The target was the bacterial transcriptional regulator MraZ.

Target sequence: MAKSGEKWRVIKNMFIGQYEHSIDEKGRLAFPAKFRKDLQAGAVVTKGLDGCLFVFPKAKFKQMADSISRLPYTKSAARLYSRLILSNAGEIEFDKQGRVHIPPYLKSHAKLKKTAVICGLYDRIEIWSDKNWEEVSRKVSQEAGEVVEELSAIEI

Starting binder sequence: SLDRENLEEAFFYISFLFMTIFLEDHSEKAVKLISRSVYRKIKKLGLNEKNKNIVVEVLEDLFEVFGVPESIIKKQVKLADEEYKAQ

Backbone model:
């Protein structure tokens, strides 16, 4: 969240671009150097939408986790929300070669095998299997057309 | 089963919207956008009436947990439901 006035001194993360990297026999995945710079203070991987993984800088994830922790856990909806977001998250660290070990349950969720596509979405990173990325990339053009039609129908 | 997978997909979708949109914007416009997005997801998943009602209940409960006034929740969810049924 942006801070007002002269108190805002943190450079916001900017992740852009698409990179294909292999997953080694130990299940490690190299990250692009451009992305690693903004993740040196720590990173969190979690389940993402559409069968991918989300990766956040640790500070960003902590901000989200703090807001979740304030919800009344005596409400079932708050517990469902917390479990879906927090229990599926894992901290990751880069080794000296800039690789990370993705927890097995997350590799299974994203169906990661020998290759992964790592793409930047400004304030987060997504990790996709190459197969799932090919499918979602094809659908992006379709969904853009559908969104334009839906926005026209919603229009005021 | 497919039904369970679709319900879990819808619940995760709602959670993601709250994590992203409601982290920064609690306005009635955000309530409107989230409600409409959830109904579109319900349609894409082909949920039956029972499962749709379960998902909508979770959506309304989460709005309440985040402190959205009941009048706003009922208004915007009703509007989204009407749009969904008219499709």
């Amino acid at each position: 969240m942006a801070k007002s006035g002269e108190k805002w001194r943190v450079i916001k993360n900017m992740f852009i671009g698409q990179y294909e990297h292999s997953i080694d026999e130990k299940g490690r995945l190299a990250f692009p150097a451009k992305f690693r710079k903004d993740l040196q203070a720590g990173a969190v991987v979690t389940k993402g939408l559409d069968g991918c993984l989300f990766v956040f800088p640790k500070a960003k994830f902590k901000q989200m986790a703090d807001s979740i922790s304030r919800l009344p856990y005596t409400k079932s909806a708050a517990r469902l929300y917390s479990r879906l977001i927090l229990s599926n998250a894992g901290e990751i660290e880069f080794d000296k070669q800039g690789r990370v070990h993705i927890p097995p349950y997350l590799k299974s969720h994203a169906k990661l095998k020998k290759t992964a596509v790592i793409c930047g979405l400004y304030d987060r990173i997504e990790i996709w299997s190459d197969k799932n990325w090919e499918e979602v990339s094809r659908k992006v053009s379709q969904e853009a057309g559908e969104v334009v039609e839906e926005l026209s129908a919603i229009e005021i | 089963s497919l039904d369970r997978e679709n319900l879990e997909e819808a619940f995760f979708y709602i959670s993601f919207l709250f994590m992203t949109i409601f982290l920064e914007d609690h306005s009635e416009k955000a309530v409107k956008l989230i409600s409409r997005s959830v109904y579109r997801k319900i349609k894409k998943l082909g949920l039956n009436e029972k499962n749709k009602n379960i998902v909508v209940e979770v959506l309304e409960d989460l709005f309440e947990v985040f402190g959205v006034p009941e009048s706003i929740i009922k208004k915007q969810v009703k509007l989204a439901d009407e749009e969904y049924k008219a499709q």

Every structure and outcome here was computed, and none rests on a binding measurement.

The first candidate changed binder Lys44 to Arg, which left predicted binding about level. Lys44, in helix 2, had formed a salt bridge with target Glu146, whereas Arg only grazed Glu143. Binder Arg40 also stopped resting against target Glu150. The starting sequence remained the working design.

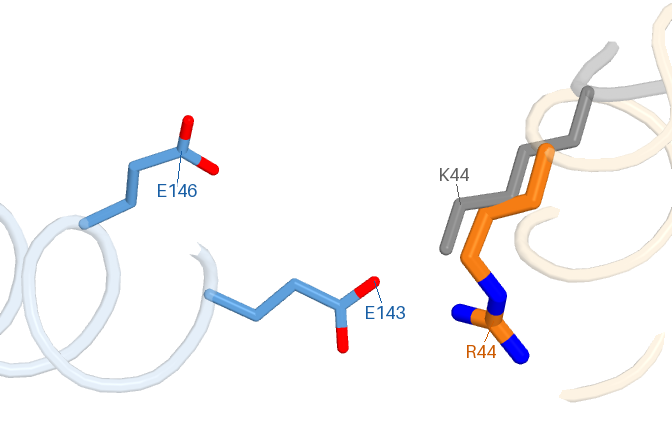
Lys44 to Arg near target Glu143 and Glu146, with the old side chain in gray, the new one in orange and target residues in blue. The close-ups each come from a single predicted structure, whose polar contacts are dashed; the text goes by what most predictions agree on, which may be fewer bonds.

Changing Arg40 to Thr and Lys44 to Met together was neither favored nor disfavored by the calculation. Both uncharged replacements lost hold of the target, ending the salt bridges to its Glu150 and Glu146. These helix 2 charge pairs apparently contributed little, as is common for exposed salt bridges. Neither change was kept.

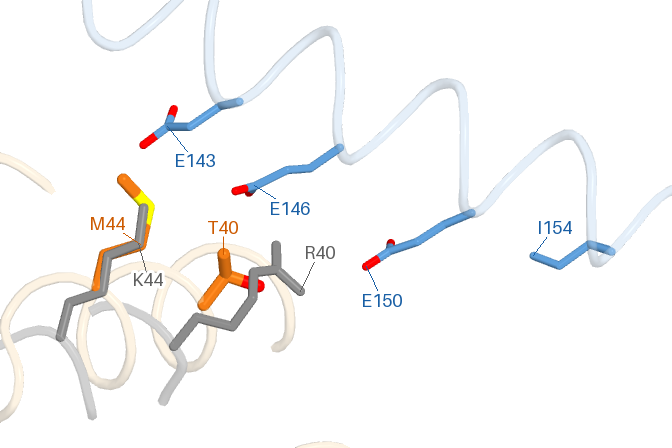
Arg40 to Thr and Lys44 to Met, with target Glu143, Glu146, Glu150 and Ile154.

Leu23 to Met with Leu62 to Phe gave a better predicted binder. In helix 1, Leu23 had only brushed target Met64 and Ser67, while Met lay against Gln63. In helix 3, Leu62 had touched target Ala77 and Tyr81, while the larger Phe reached Met64, Ser67, Ile68, Leu71 and Tyr81. The binder also repositioned, bringing its Glu8 into a salt bridge with target Lys47 and its Phe11 against Tyr81 and Leu84. The gain could not be assigned to either change alone, and both entered the working design.

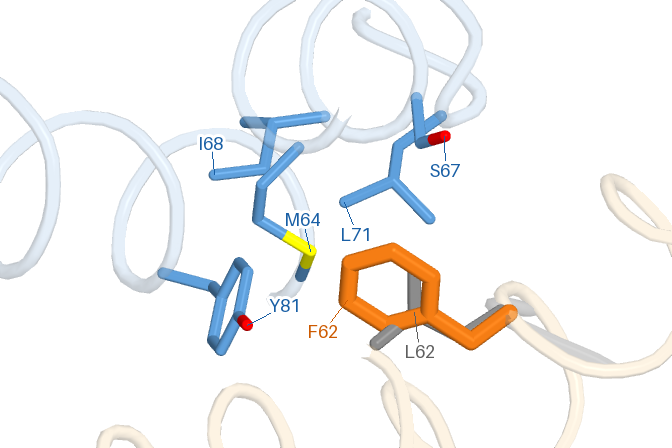
Leu62 to Phe among target Met64, Ser67, Ile68, Leu71 and Tyr81, with the old binder overlaid on the new pose.

Ile54 to Tyr, in helix 3, was predicted to diminish binding. Ile had sat against target Ala77, but Tyr found no lasting partner. The binder moved, giving up the contacts that its Glu8 and Phe11 had just gained. A bulky ring probably fitted this spot poorly, and Ile54 stayed.

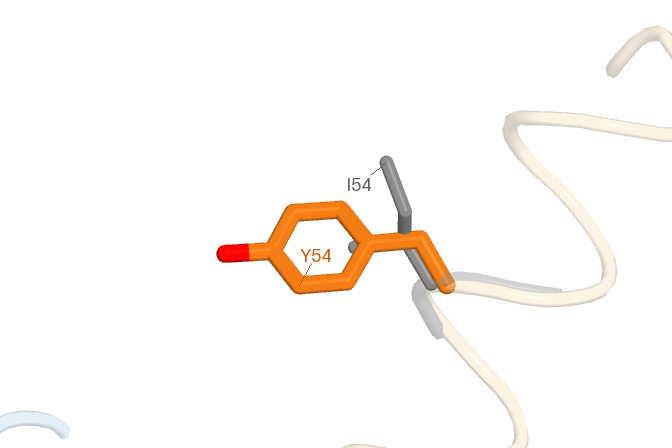
Ile54 to Tyr, with the old binder overlaid on the new pose and no target residue near enough to draw.

The calculation favored the next change, Ser15 to Thr in helix 1. Ser had hydrogen-bonded to target Tyr81, and Thr kept that bond while adding contact with Met64. Binder Met19 also reached target Phe61, and binder Arg36 reached Ile154. The extra methyl group likely filled nonpolar space without sacrificing the hydroxyl. Thr15 was carried forward.

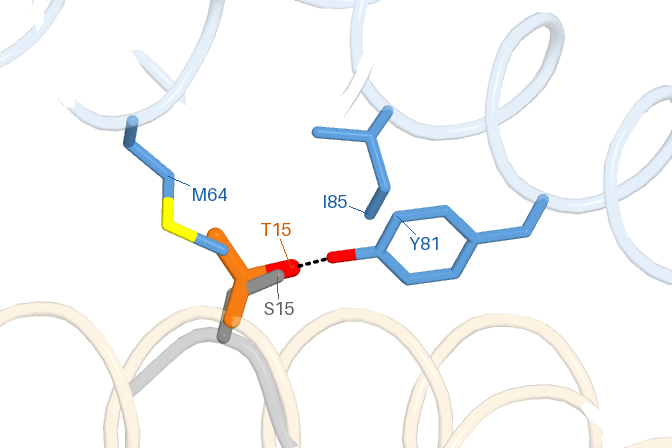
Ser15 to Thr, with target Met64, Tyr81 and Ile85.

Val65 to Asp, in helix 3, made a far poorer predicted binder. Val had nestled against target Ser67, Arg70 and Leu71. Asp instead formed a salt bridge with Lys75 and hydrogen bonds to the backbone of Ser76 and Ala77. The binder shifted, and its Thr15 lost the bond to target Tyr81. The new polar contacts apparently could not make up for the lost packing and the displacement, so Val65 was retained.

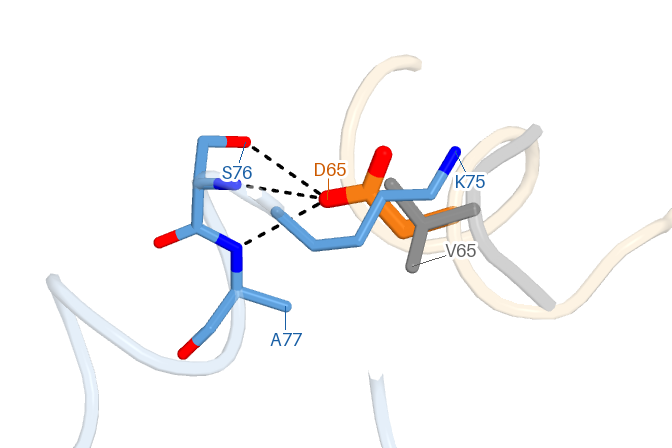
Val65 to Asp, with target Lys75, Ser76 and Ala77 and the old binder overlaid on the new pose.

Glu8 to Lys with Arg36 to Val made little difference to predicted binding. Glu8, in helix 1, had paired with target Lys47 and hydrogen-bonded to Asn88. Lys kept only the contact with Leu84 and put a like charge near Lys47. In helix 2, Val36 lost the contact Arg had made with target Ile154. These interactions seemed dispensable, and the working design was unchanged.

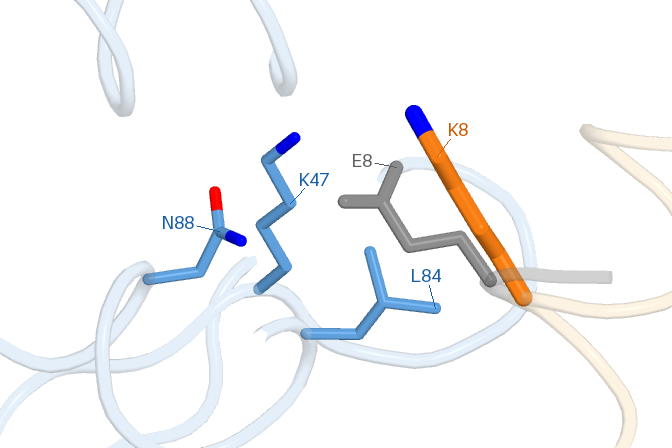
Glu8 to Lys, with target Lys47, Leu84 and Asn88.

Thr15 to Val was strongly disfavored by the calculation. Val has nearly the shape of Thr but no hydroxyl, so although it touched target Tyr81 and Ile85, it could not hydrogen-bond to Tyr81. The binder settled differently, with its Phe11 leaving target Tyr81 and Leu84 and its Phe18 leaving Met64. Taken with the Ser result, this suggested that the hydroxyl helped fix the pose. Thr15 stayed.

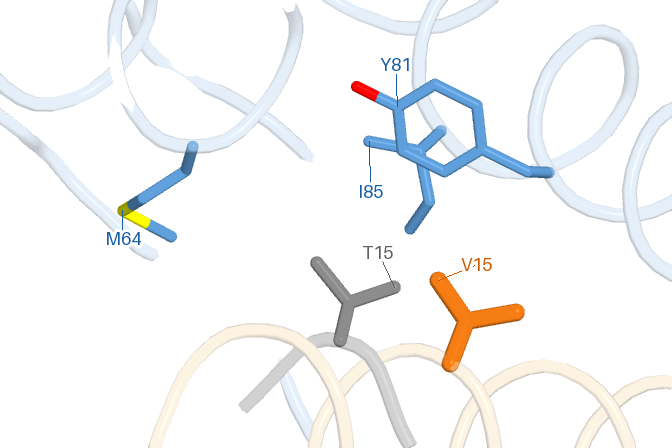
Thr15 to Val, with target Met64, Tyr81 and Ile85.

Changing Phe11 to Leu, in helix 1, produced a poorer predicted binder. The ring had spanned target Leu80, Tyr81, Leu84 and Ile85, while Leu reached only Tyr81 and Leu84. Binder Ile54 also parted from target Ala77, and binder Arg36 from Ile154. Thinner coverage of this hydrophobic surface may have been the cost in this setting, and the change was dropped.

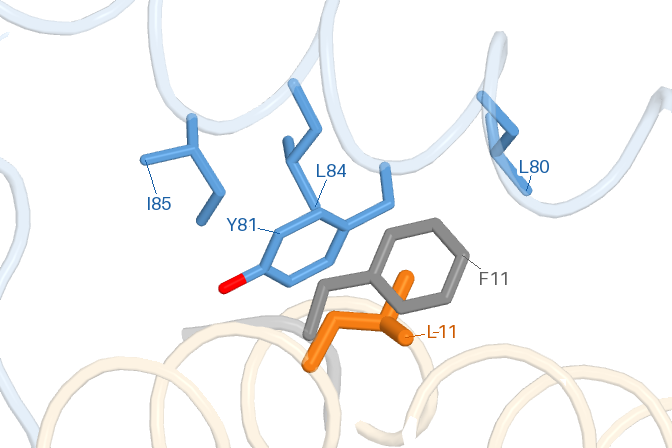
Phe11 to Leu, with target Leu80, Tyr81, Leu84 and Ile85.

At the neighboring position, Phe12 to Tyr was predicted to boost binding. Both rings lay against target Lys47 and Ile85, and the only other difference was that binder Arg36 left target Ile154. The contacts did not explain the gain. Tyr12 joined the working design.

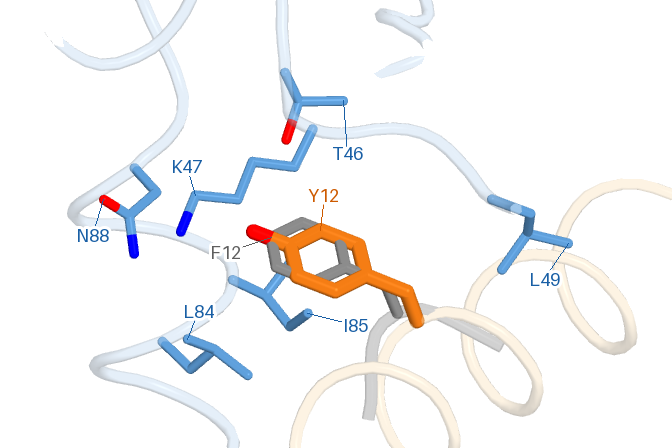
Phe12 to Tyr, with target Thr46, Lys47, Leu49, Leu84, Ile85 and Asn88.

Ile54 to Lys was predicted to diminish binding sharply. Lys still touched target Ala77, though binder Phe18 lost target Met64 and binder Val65 lost Ser67. These small differences hardly accounted for so large a drop. Since Tyr had also fared poorly, the position may have preferred a compact, nonpolar side chain. Ile54 was again retained.

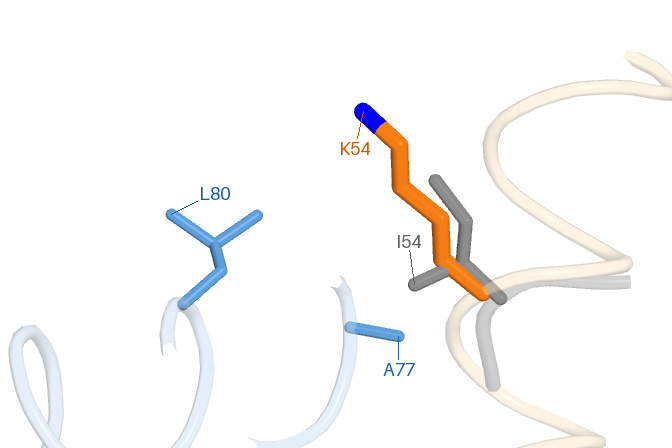
Ile54 to Lys, with target Ala77 and Leu80.

The candidate combining Arg4 to Gln and Asp61 to Leu was a better predicted binder. Arg4, in helix 1, had made no lasting contact, and Gln only skimmed target Leu84. In helix 3, Asp61 had touched target Pro72 and formed a salt bridge with Lys75, whereas Leu rested against both. A nonpolar side chain plausibly suited the proline ring and the lysine's hydrocarbon stem, although neither change was tested alone. Both were kept.

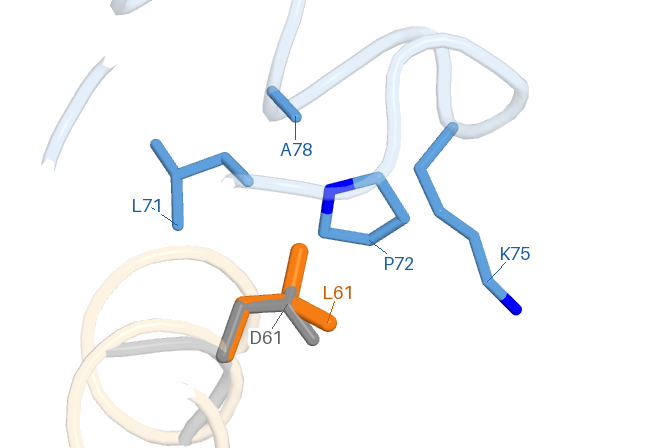
Asp61 to Leu, with target Leu71, Pro72, Lys75 and Ala78.

Phe16 to Glu with Leu61 to Ile yielded a much poorer predicted binder. Phe16, in helix 1, had sat against target Leu49, Phe54 and Phe56. Glu lost Phe56 and gained a salt bridge with Arg124. Ile61 kept target Pro72 and Lys75 and added Leu71. Placing a charge in a hydrophobic pocket seemed the likelier cause, but the pairing left that unproven. Both changes were discarded.

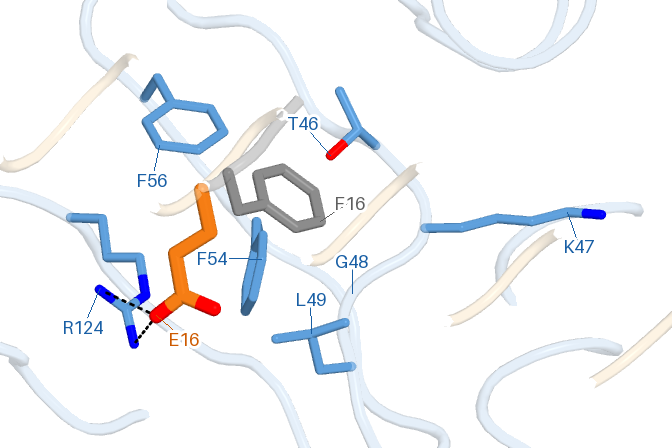
Phe16 to Glu, with target residues including Leu49, Phe54, Phe56 and Arg124.

The next candidate carried Phe11 to Leu, His26 to Gln and Phe62 to Leu, and the calculation favored it. Leu11 gave up target Leu80 but held Tyr81 and Leu84. Leu62 gave up Ser67 and Ile68 but held Met64, Leu71 and Tyr81. Binder position 26, in a loop, stayed clear of the target before and after.

Elsewhere, binder Tyr12 gained a hydrogen bond to the backbone of target Leu84, binder Thr15 reached Ile85 and binder Phe66 reached Met64, while the salt bridge from binder Glu8 was lost. Smaller side chains may have let their neighbors seat more closely. Leu11 alone had been disfavored earlier, so its effect probably depended on its surroundings. All three changes entered the working design.

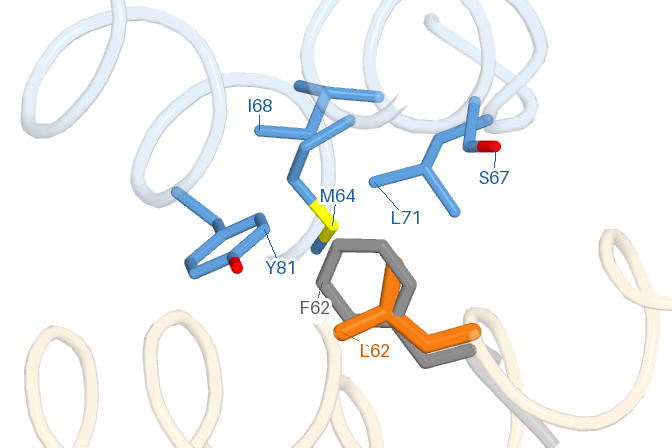
Phe62 to Leu, with target Met64, Ser67, Ile68, Leu71 and Tyr81.

Predicted binding held roughly steady with Leu11 to Met, Glu57 to Asn and Phe66 to Met. Each replacement kept its predecessor's target partners: Tyr81 and Leu84 for Met11, and, along helix 3, Ala77 for Asn57 and Met64 and Ser67 for Met66. Flexible Met apparently covered much the same surface as Leu or Phe. None of the changes was adopted.

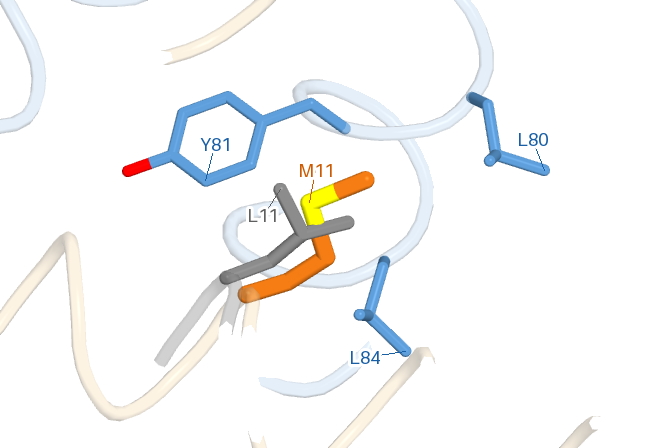
Leu11 to Met, with target Leu80, Tyr81 and Leu84.

Met23 to Leu with Phe66 to Met gave a comparable predicted binder. Leu23 kept target Gln63 but lost Met64, while Met66 again matched Phe against Met64 and Ser67. Both positions seemed tolerant of such hydrophobic exchanges, and the working design stood.

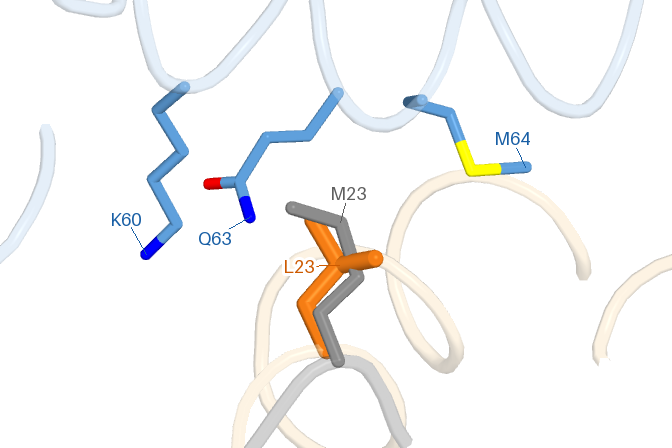
Met23 to Leu, with target Lys60, Gln63 and Met64.

The best design overall was the one formed by Phe11 to Leu, His26 to Gln and Phe62 to Leu. It differed from the start by carrying Gln4, Leu11, Tyr12, Thr15, Met23, Gln26 and Leu61. It was a far better predicted binder than the start, with a confidently modelled interface.

Final binder sequence: SLDQENLEEALYYITFLFMTIFMEDQSEKAVKLISRSVYRKIKKLGLNEKNKNIVVEVLELLFEVFGVPESIIKKQVKLADEEYKAQ

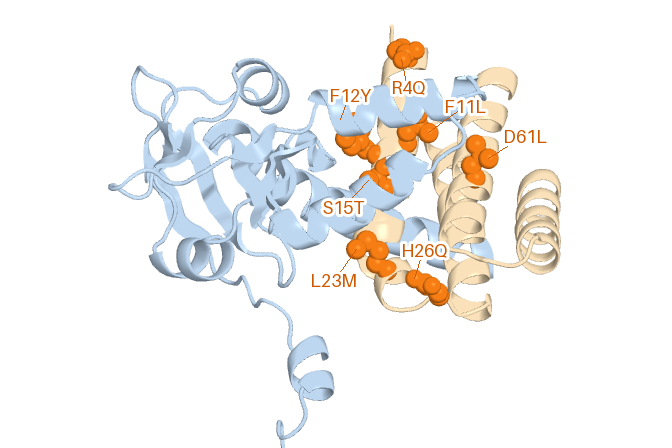
The final complex, with the target in pale blue, the binder in pale orange and side chains that differ from the start as orange spheres.

Against MraZ, the predictions favored a largely hydrophobic face built from binder helices 1 and 3. In helix 1, they favored Thr15, with a hydroxyl for target Tyr81 and a methyl for nearby nonpolar surface, and Tyr12, lying against target Lys47, Leu84 and Ile85. The best design also placed Phe16 against target Leu49, Phe54 and Phe56, and Met19 against Phe56, Phe61 and Met64. In helix 3, the favored side chains were aliphatic: Ile54, Leu61 by target Pro72 and Lys75, and Val65 by Leu71. Binder positions 11, 23, 62 and 66 accepted more than one hydrophobic residue, with the best size at 11, and perhaps 62, depending on context.

The predictions argued against removing the hydroxyl at binder position 15, placing Tyr or Lys at 54, and putting an acid at 65 or, less certainly, at 16. Salt bridges from binder positions 8, 40 and 44 appeared expendable, and new ones did not rescue candidates that traded away hydrophobic packing.